# Editing a minibinder against a protein-tyrosine-phosphatase

The target is a protein-tyrosine-phosphatase from the Terrabacteria group.

Target sequence: MASTPSTHVSVLMVCMGNICRSPMAEAVFRHLVTDAGLEGRVTIDSAGTHSYHLGHTPHPETQAELARRGVEVGEQISRLVTVSDLDVYDFVVVMDDANLDGVREVAQQAGGEARIQARIVRLLDYAPEVVETEVPDPYYVGGYDVVYDLVDAGCRGLLTAVEAELAHA

Starting binder: QRYSEEELAELRRLYAEVLGDEEAGAAAFERFLRSPFPPGGPDEDPAAYLRRWLEQIRRYRERRRR

The two are predicted to dock like this:
Amino acid sequence: MASTPSTHVSVLMVCMGNICRSPMAEAVFRHLVTDAGLEGRVTIDSAGTHSYHLGHTPHPETQAELARRGVEVGEQISRLVTVSDLDVYDFVVVMDDANLDGVREVAQQAGGEARIQARIVRLLDYAPEVVETEVPDPYYVGGYDVVYDLVDAGCRGLLTAVEAELAHA
Amino acid sequence: QRYSEEELAELRRLYAEVLGDEEAGAAAFERFLRSPFPPGGPDEDPAAYLRRWLEQIRRYRERRRR
């Protein structure tokens, strides 16, 4: 399937609680987009598949790791992914297969995946150089440094794909 | 239903090993015990889920050191 030319690209990062992985991915991707001079052409946000942390800011360890890496977290409050998100965003980027299942449940509410705008993709599919296919959930296992490295690798590959989308315009 | 004592001892040990710090490992293990929701999904054994991800972190770190 050929990509559609676009003057603007929108990206939604999704994990379970929207306090660890997806806010980190949002912050890292925003940092990369800004460094590439694309800030006005790319919209970035994040959301979660579960309500456990609604209304909370990113986890303190997420914020600490971003600070160690010199990446701004920005203003972000945990929210659920919605049917509207699937009609608005070009990319809906999940961290693991459980997140993928959760987003697909939301897509069912919209009449199935074939009826939504968004491409639902795994972040690490954009980092073929790493052996990992999923980003572990640091809430339960820790390893925020490992999670950051994986997220950064995926976000760099995703930026290349977004740049290609914008160049074909 | 609760985990067996053997499963908990293994997870506690693995947390400490993966995080490389007894205090950090204990804190993460305690957070897991108090979590209001299961890790993974309804079809996955929570202990198997945690073991898989802890092992992934361990293997990642080992590759980076080499």

Every structure and effect described here comes from computational prediction, not from measurement.

## Tyr15→Leu, Leu50→Ile, Tyr60→Pro

Binder Tyr15 hydrogen-bonds to the backbone of target Tyr140, which Leu50 also touches. Binder Tyr60 lies against target Val146 and Leu150 and hydrogen-bonds to Asp149. These edits would impair predicted recognition: true?

True, severely. The mutant has no reliable modelled placement. Proline probably disrupts the third helix, but the edits cannot be judged separately.

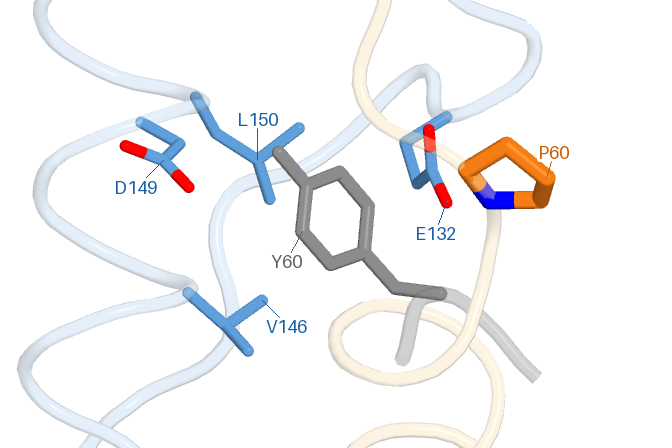
Tyr60→Pro overlaid on the parent's pose near target Val146, Asp149 and Leu150, with the old side chain gray, the new orange and target residues blue. Here and below, any dashes link polar atoms that lie close in one sampled model; the discussion ignores those that don't recur across predictions.

## Asp45→Ser

Binder Asp45, in a loop, makes no lasting target contact. Will serine give stronger predicted engagement?

No, about the same, so the parent sequence stays. Serine is equally detached, which probably explains the indifference.

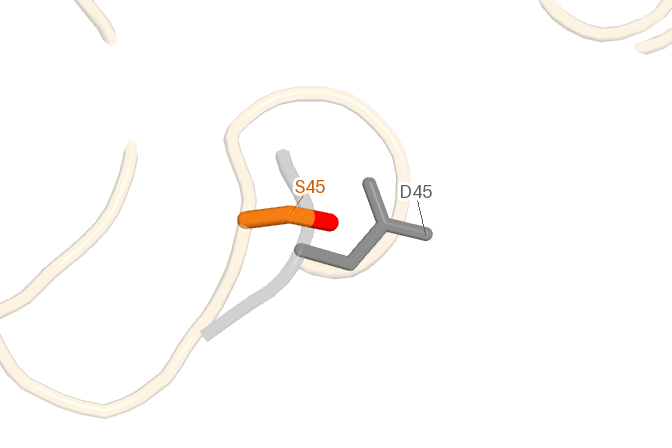
Asp45→Ser, with no target residue near enough to draw.

## Ala28→Gln, Pro42→Arg, Trp53→Asn

Binder Ala28 grazes target Tyr140, Pro42 has no stable partner, and Trp53 covers target Glu134, Pro136 and Val141. What would you expect these edits to do to binding?

They are predicted to strengthen it, and this mutant becomes the parent sequence. Gln28 and Asn53 hydrogen-bond to the backbone of target Tyr140 and Asp137, respectively, while Arg42 pairs with target Glu105. Amides plausibly suit this loop's exposed backbone, though the credit cannot be divided.

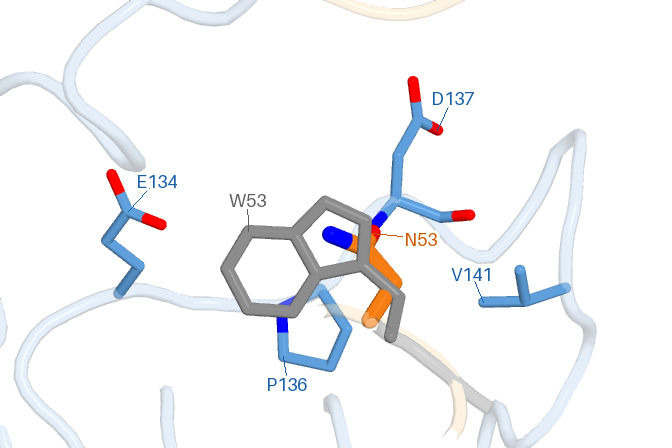
Trp53→Asn beside target Glu134, Pro136, Asp137 and Val141.

## Pro38→Ile, Arg42→His, Tyr49→Trp

Binder Pro38 skims target Met16 and Tyr140, Arg42 pairs with target Glu105, and Tyr49 hydrogen-bonds to target Asp96. Is it true that these edits would harm modelled recognition?

It is. Ile38 makes little contact, His42 touches target Asp101 instead, and Trp49 meets target Asp137 and Tyr140 without the hydrogen bond. Lost polar contacts or a looser binder loop could be responsible.

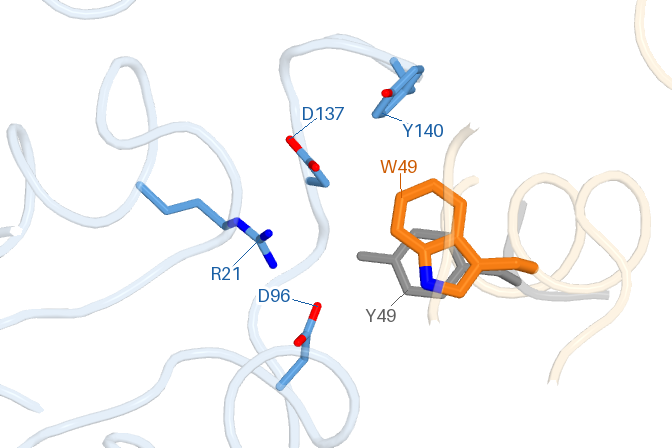
Tyr49→Trp among target Arg21, Asp96, Asp137 and Tyr140.

## Phe32→Met

Phe32, in the binder's second helix, only brushes target Tyr140. Will methionine make the modelled binder hold more strongly?

Yes, and the edit joins the parent sequence. Met32 settles against target Tyr140, as does binder Tyr15, while binder Ser35 reaches target Tyr139. A flexible side chain probably fits around the tyrosine better than a rigid ring.

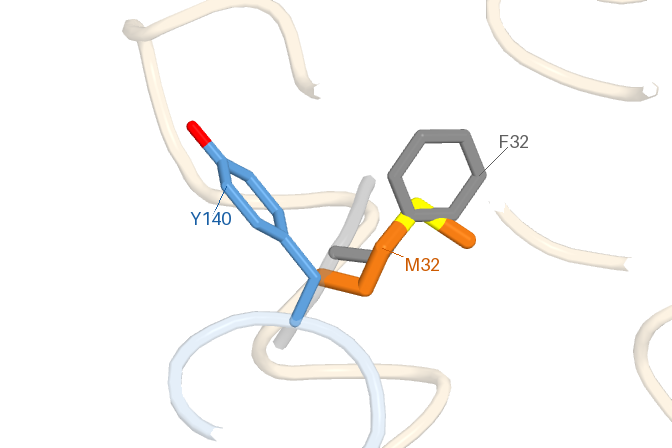
Phe32→Met next to target Tyr140.

## Ile57→Gln

Ile57, in the binder's third helix, rests on target Pro136, Val141 and Val146. What, if anything, should glutamine do to binding?

It greatly weakens predicted binding. Gln57 gains a hydrogen bond to the backbone of target Gly142 but loses Val141. That bond apparently cannot repay the cost of putting an amide in a hydrophobic patch.

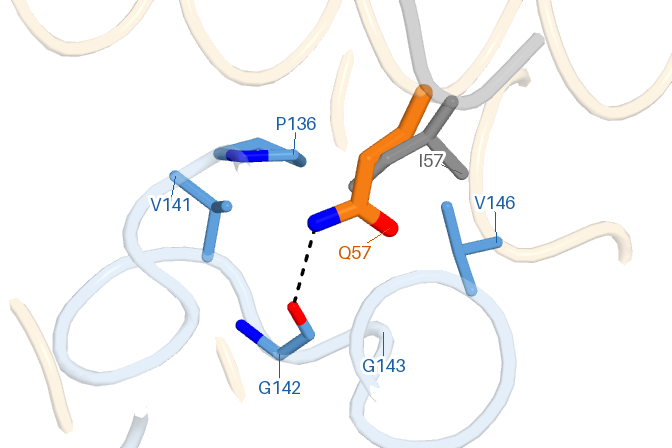
Ile57→Gln among target Pro136, Val141, Gly142 and Val146.

## Arg52→Lys, Asn53→Arg, Leu54→His

Binder Arg52 forms a salt bridge with target Glu134, Asn53 bonds to the backbone of target Asp137, and Leu54 touches target Val141. These edits would impair computed recognition: true or false?

True, and by a lot. Arg53 pairs with target Asp96 and Glu134, but loses the backbone bond and approaches the positive target Arg21. Lys52 and His54 hardly reach their partners. Repulsion and poorer packing may outweigh the new salt bridges.

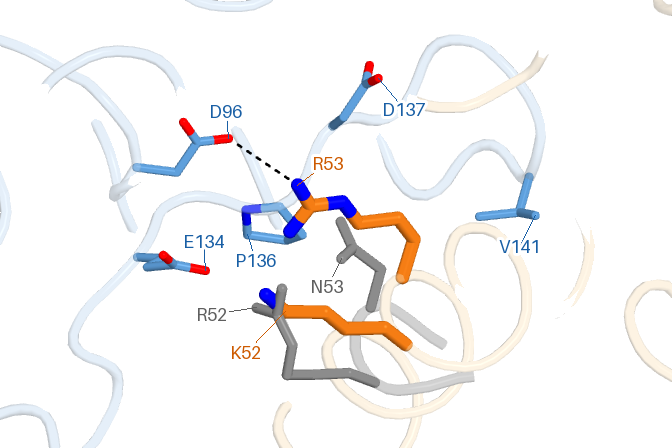
Asn53→Arg and Arg52→Lys near target Asp96, Glu134, Pro136 and Asp137.

## Gln56→Ile

Gln56, in the binder's third helix, touches target Glu132 and hydrogen-bonds to the backbone of Glu134. Will isoleucine tighten predicted engagement?

Yes, and this mutant becomes the parent sequence. Ile56 lies against target Glu132, Glu134 and Pro136. Covering the proline and the glutamates' nonpolar stems seems worth more than the hydrogen bond.

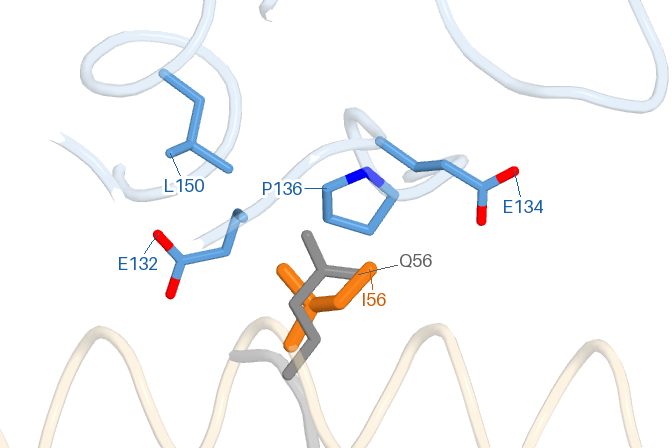
Gln56→Ile beside target Glu132, Glu134 and Pro136.

## Phe37→Trp, Leu50→Phe, Ile57→Phe

Binder Phe37 touches target Tyr52 and His53, Leu50 meets target Tyr140, and Ile57 occupies the hydrophobic patch. How would you expect binding to respond to these larger residues?

Predicted binding falls sharply. Phe57 spreads over more of the target and Phe50 still meets Tyr140, but Trp37 scarcely reaches target Tyr52, and binder Met32 leaves Tyr140. The extra bulk may push neighbors out of place.

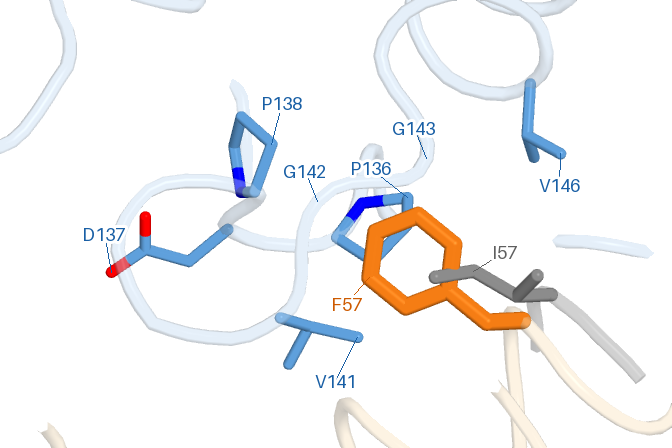
Ile57→Phe against target Pro136, Pro138, Val141 and Val146.

## Arg42→Glu

Arg42, in the binder's loop, forms a salt bridge with target Glu105. Reversing its charge would impair predicted recognition: true?

Not true; recognition holds steady, and the parent sequence is kept. Glu42 finds no lasting partner, so the bridge evidently contributes little, perhaps because water competes for it.

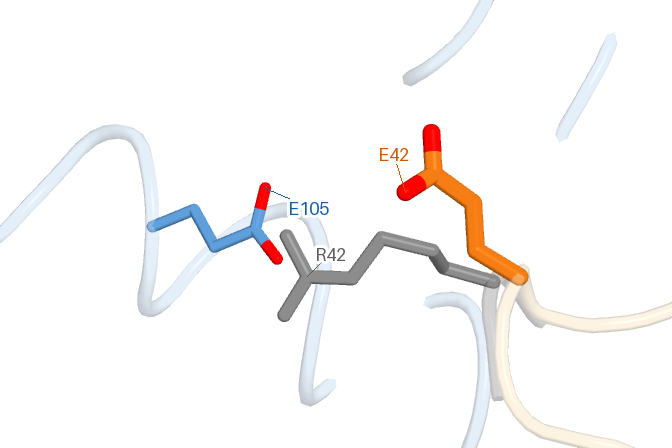
Arg42→Glu with target Glu105.

## Arg52→Lys

Binder Arg52 pairs with target Glu134. Will lysine, with no other edit, engage the target more strongly in the model?

No, about as strongly, and arginine stays. Lys52 keeps the salt bridge, so either positive residue seems adequate. This points to the edits at 53 and 54 as the likelier cause of the earlier loss.

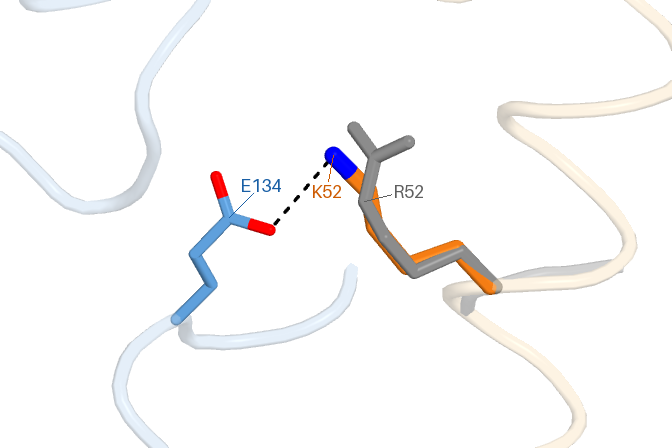
Arg52→Lys facing target Glu134.

## Tyr15→Leu, Arg42→Val, Ile56→Leu

Binder Tyr15 bonds to the backbone of target Tyr140, Arg42 pairs with target Glu105, and Ile56 spans target Glu132, Glu134 and Pro136. What effect on binding would you anticipate?

A large predicted weakening. Leu15 keeps only target Val141, Leu56 only Pro136, and Val42 nothing stable. Since Arg42 appears dispensable, the lost hydroxyl at 15 and altered shape at 56 are the main suspects.

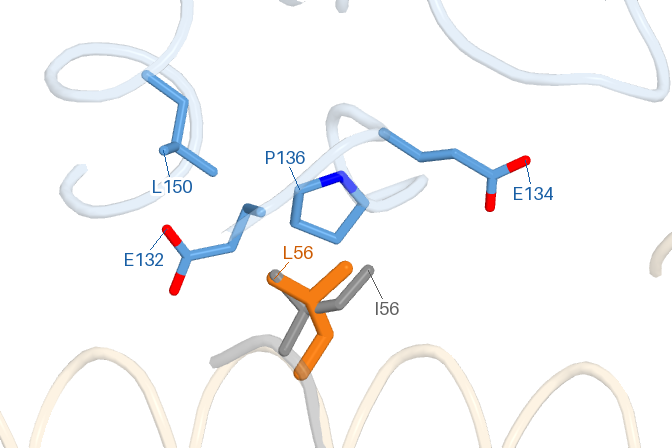
Ile56→Leu near target Glu132, Glu134 and Pro136.

## Glu44→Lys, Leu50→Phe, Arg63→Lys

Binder Glu44 grazes target Ala98, Leu50 touches target Tyr140, and Arg63 pairs with target Glu132. Would it be true to say these edits hurt modelled recognition?

Yes, badly. Neither lysine holds a partner. Phe50 stays on target Tyr140, but binder Phe37 loses target Tyr52 and His53. Crowding that shifts the binder's loop could contribute, as could the missing salt bridge.

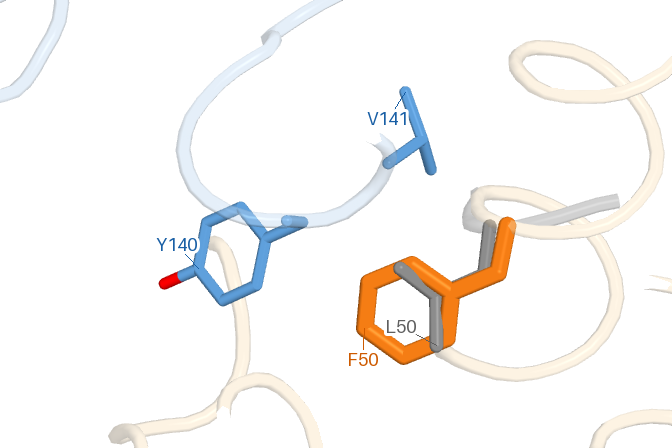
Leu50→Phe beside target Tyr140 and Val141.

## Leu50→Arg

Leu50, in the binder's third helix, sits against target Tyr140. Will arginine strengthen predicted engagement?

No, it becomes far weaker. Arg50 touches target Tyr140 and Val141, but binder Tyr49 loses target Asp96, and Ile56 loses target Glu132 and Glu134. A long, charged side chain in this nonpolar spot probably displaces the helix.

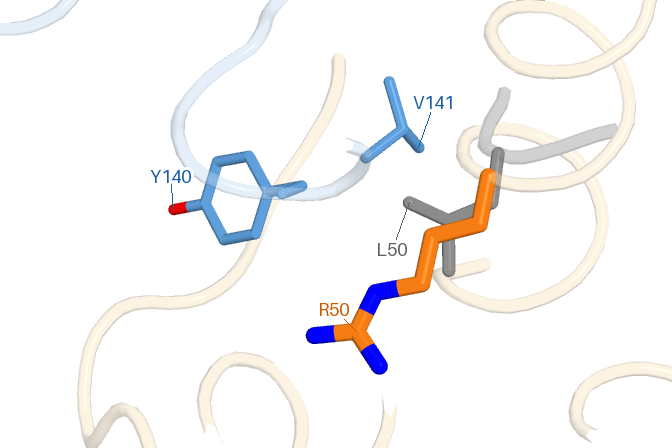
Leu50→Arg against target Tyr140 and Val141.

## Pro38→Val, Gly41→Ala, Ile56→Lys

The backbone of binder Pro38 hydrogen-bonds to target Tyr140, Gly41 skims target Ala98, and Ile56 covers target Glu132, Glu134 and Pro136. What might these edits do to binding?

They are predicted to weaken it greatly. Lys56 pairs with target Glu134 but leaves Glu132, Ala41 is detached, and the backbone at binder positions 37 and 38 no longer bonds to Tyr140. Proline and glycine may be needed to shape that loop.

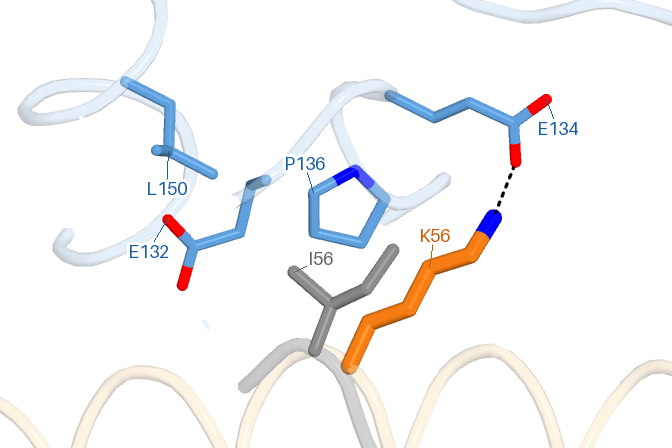
Ile56→Lys near target Glu132, Glu134 and Pro136.

## Tyr15→Phe, Gly40→Ala, Arg52→Pro

Binder Tyr15 bonds to the backbone of target Tyr140, Gly40 brushes target Met16 and Ala98, and Arg52 pairs with target Glu134. These edits would impair computed recognition: is that so?

It is, severely. Phe15, lacking the hydroxyl, keeps only target Val141, while Ala40 and Pro52 hold no partner. Proline probably also distorts the third helix, so the hydroxyl's share is uncertain.

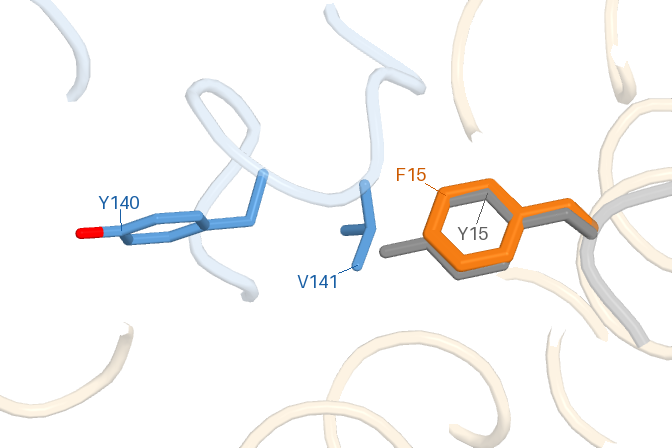
Tyr15→Phe beside target Tyr140 and Val141.

## Leu50→Met, Arg52→Lys, Arg61→Pro

Binder Leu50 touches target Tyr140, Arg52 pairs with target Glu134, and Arg61 pairs with target Asp145 while touching Val146. Will these edits give stronger modelled engagement?

No, weaker. Met50 and Lys52 keep their partners, but Pro61 has none, and binder Tyr60 loses its hydrogen bond to target Asp149. Proline in the helix is the likeliest cause, though it is not tested alone.

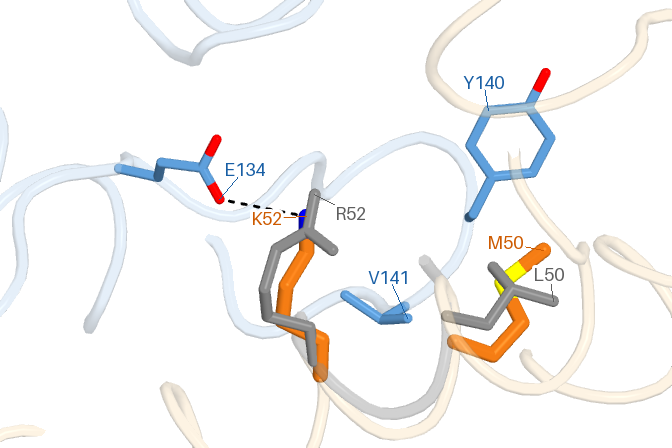
Leu50→Met and Arg52→Lys with target Glu134, Tyr140 and Val141.

## What this target wants from a binder

The best design carries Ala28→Gln, Phe32→Met, Pro42→Arg, Trp53→Asn and Gln56→Ile. Its predicted binding is far better than the starting binder's, with a confidently modelled interface.

Final binder: QRYSEEELAELRRLYAEVLGDEEAGAAQFERMLRSPFPPGGRDEDPAAYLRRNLEIIRRYRERRRR

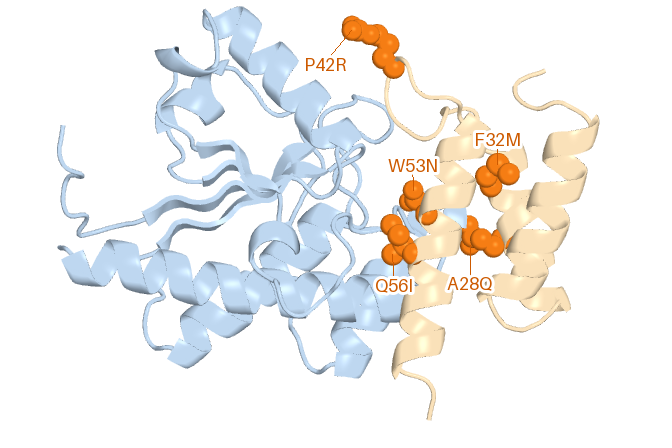
The final complex, with the target pale blue, the binder pale orange and side chains that differ from the start as orange spheres.

The predictions favor a close fit around target Tyr140 and Val141, with flexible Met32 and nonpolar Leu50 on the binder. Branched hydrophobic residues, Ile56 and Ile57, suit the neighboring surface around target Pro136. Binder Tyr15, Gln28 and Asn53 supply hydrogen bonds to the target loop's backbone, although none is tested alone.

Binder Tyr49, Arg52, Tyr60, Arg61 and Arg63 meet the surrounding acidic residues with hydroxyls or positive charges. Lysine serves equally at 52, and positions 42 and 45 appear tolerant.

The predictions argue against arginine at 50 and glutamine at 57. Less certainly, since these edits come in groups, they disfavor large rings at 50 and 57, proline in the third helix, and replacing the loop's Pro38, Gly40 or Gly41.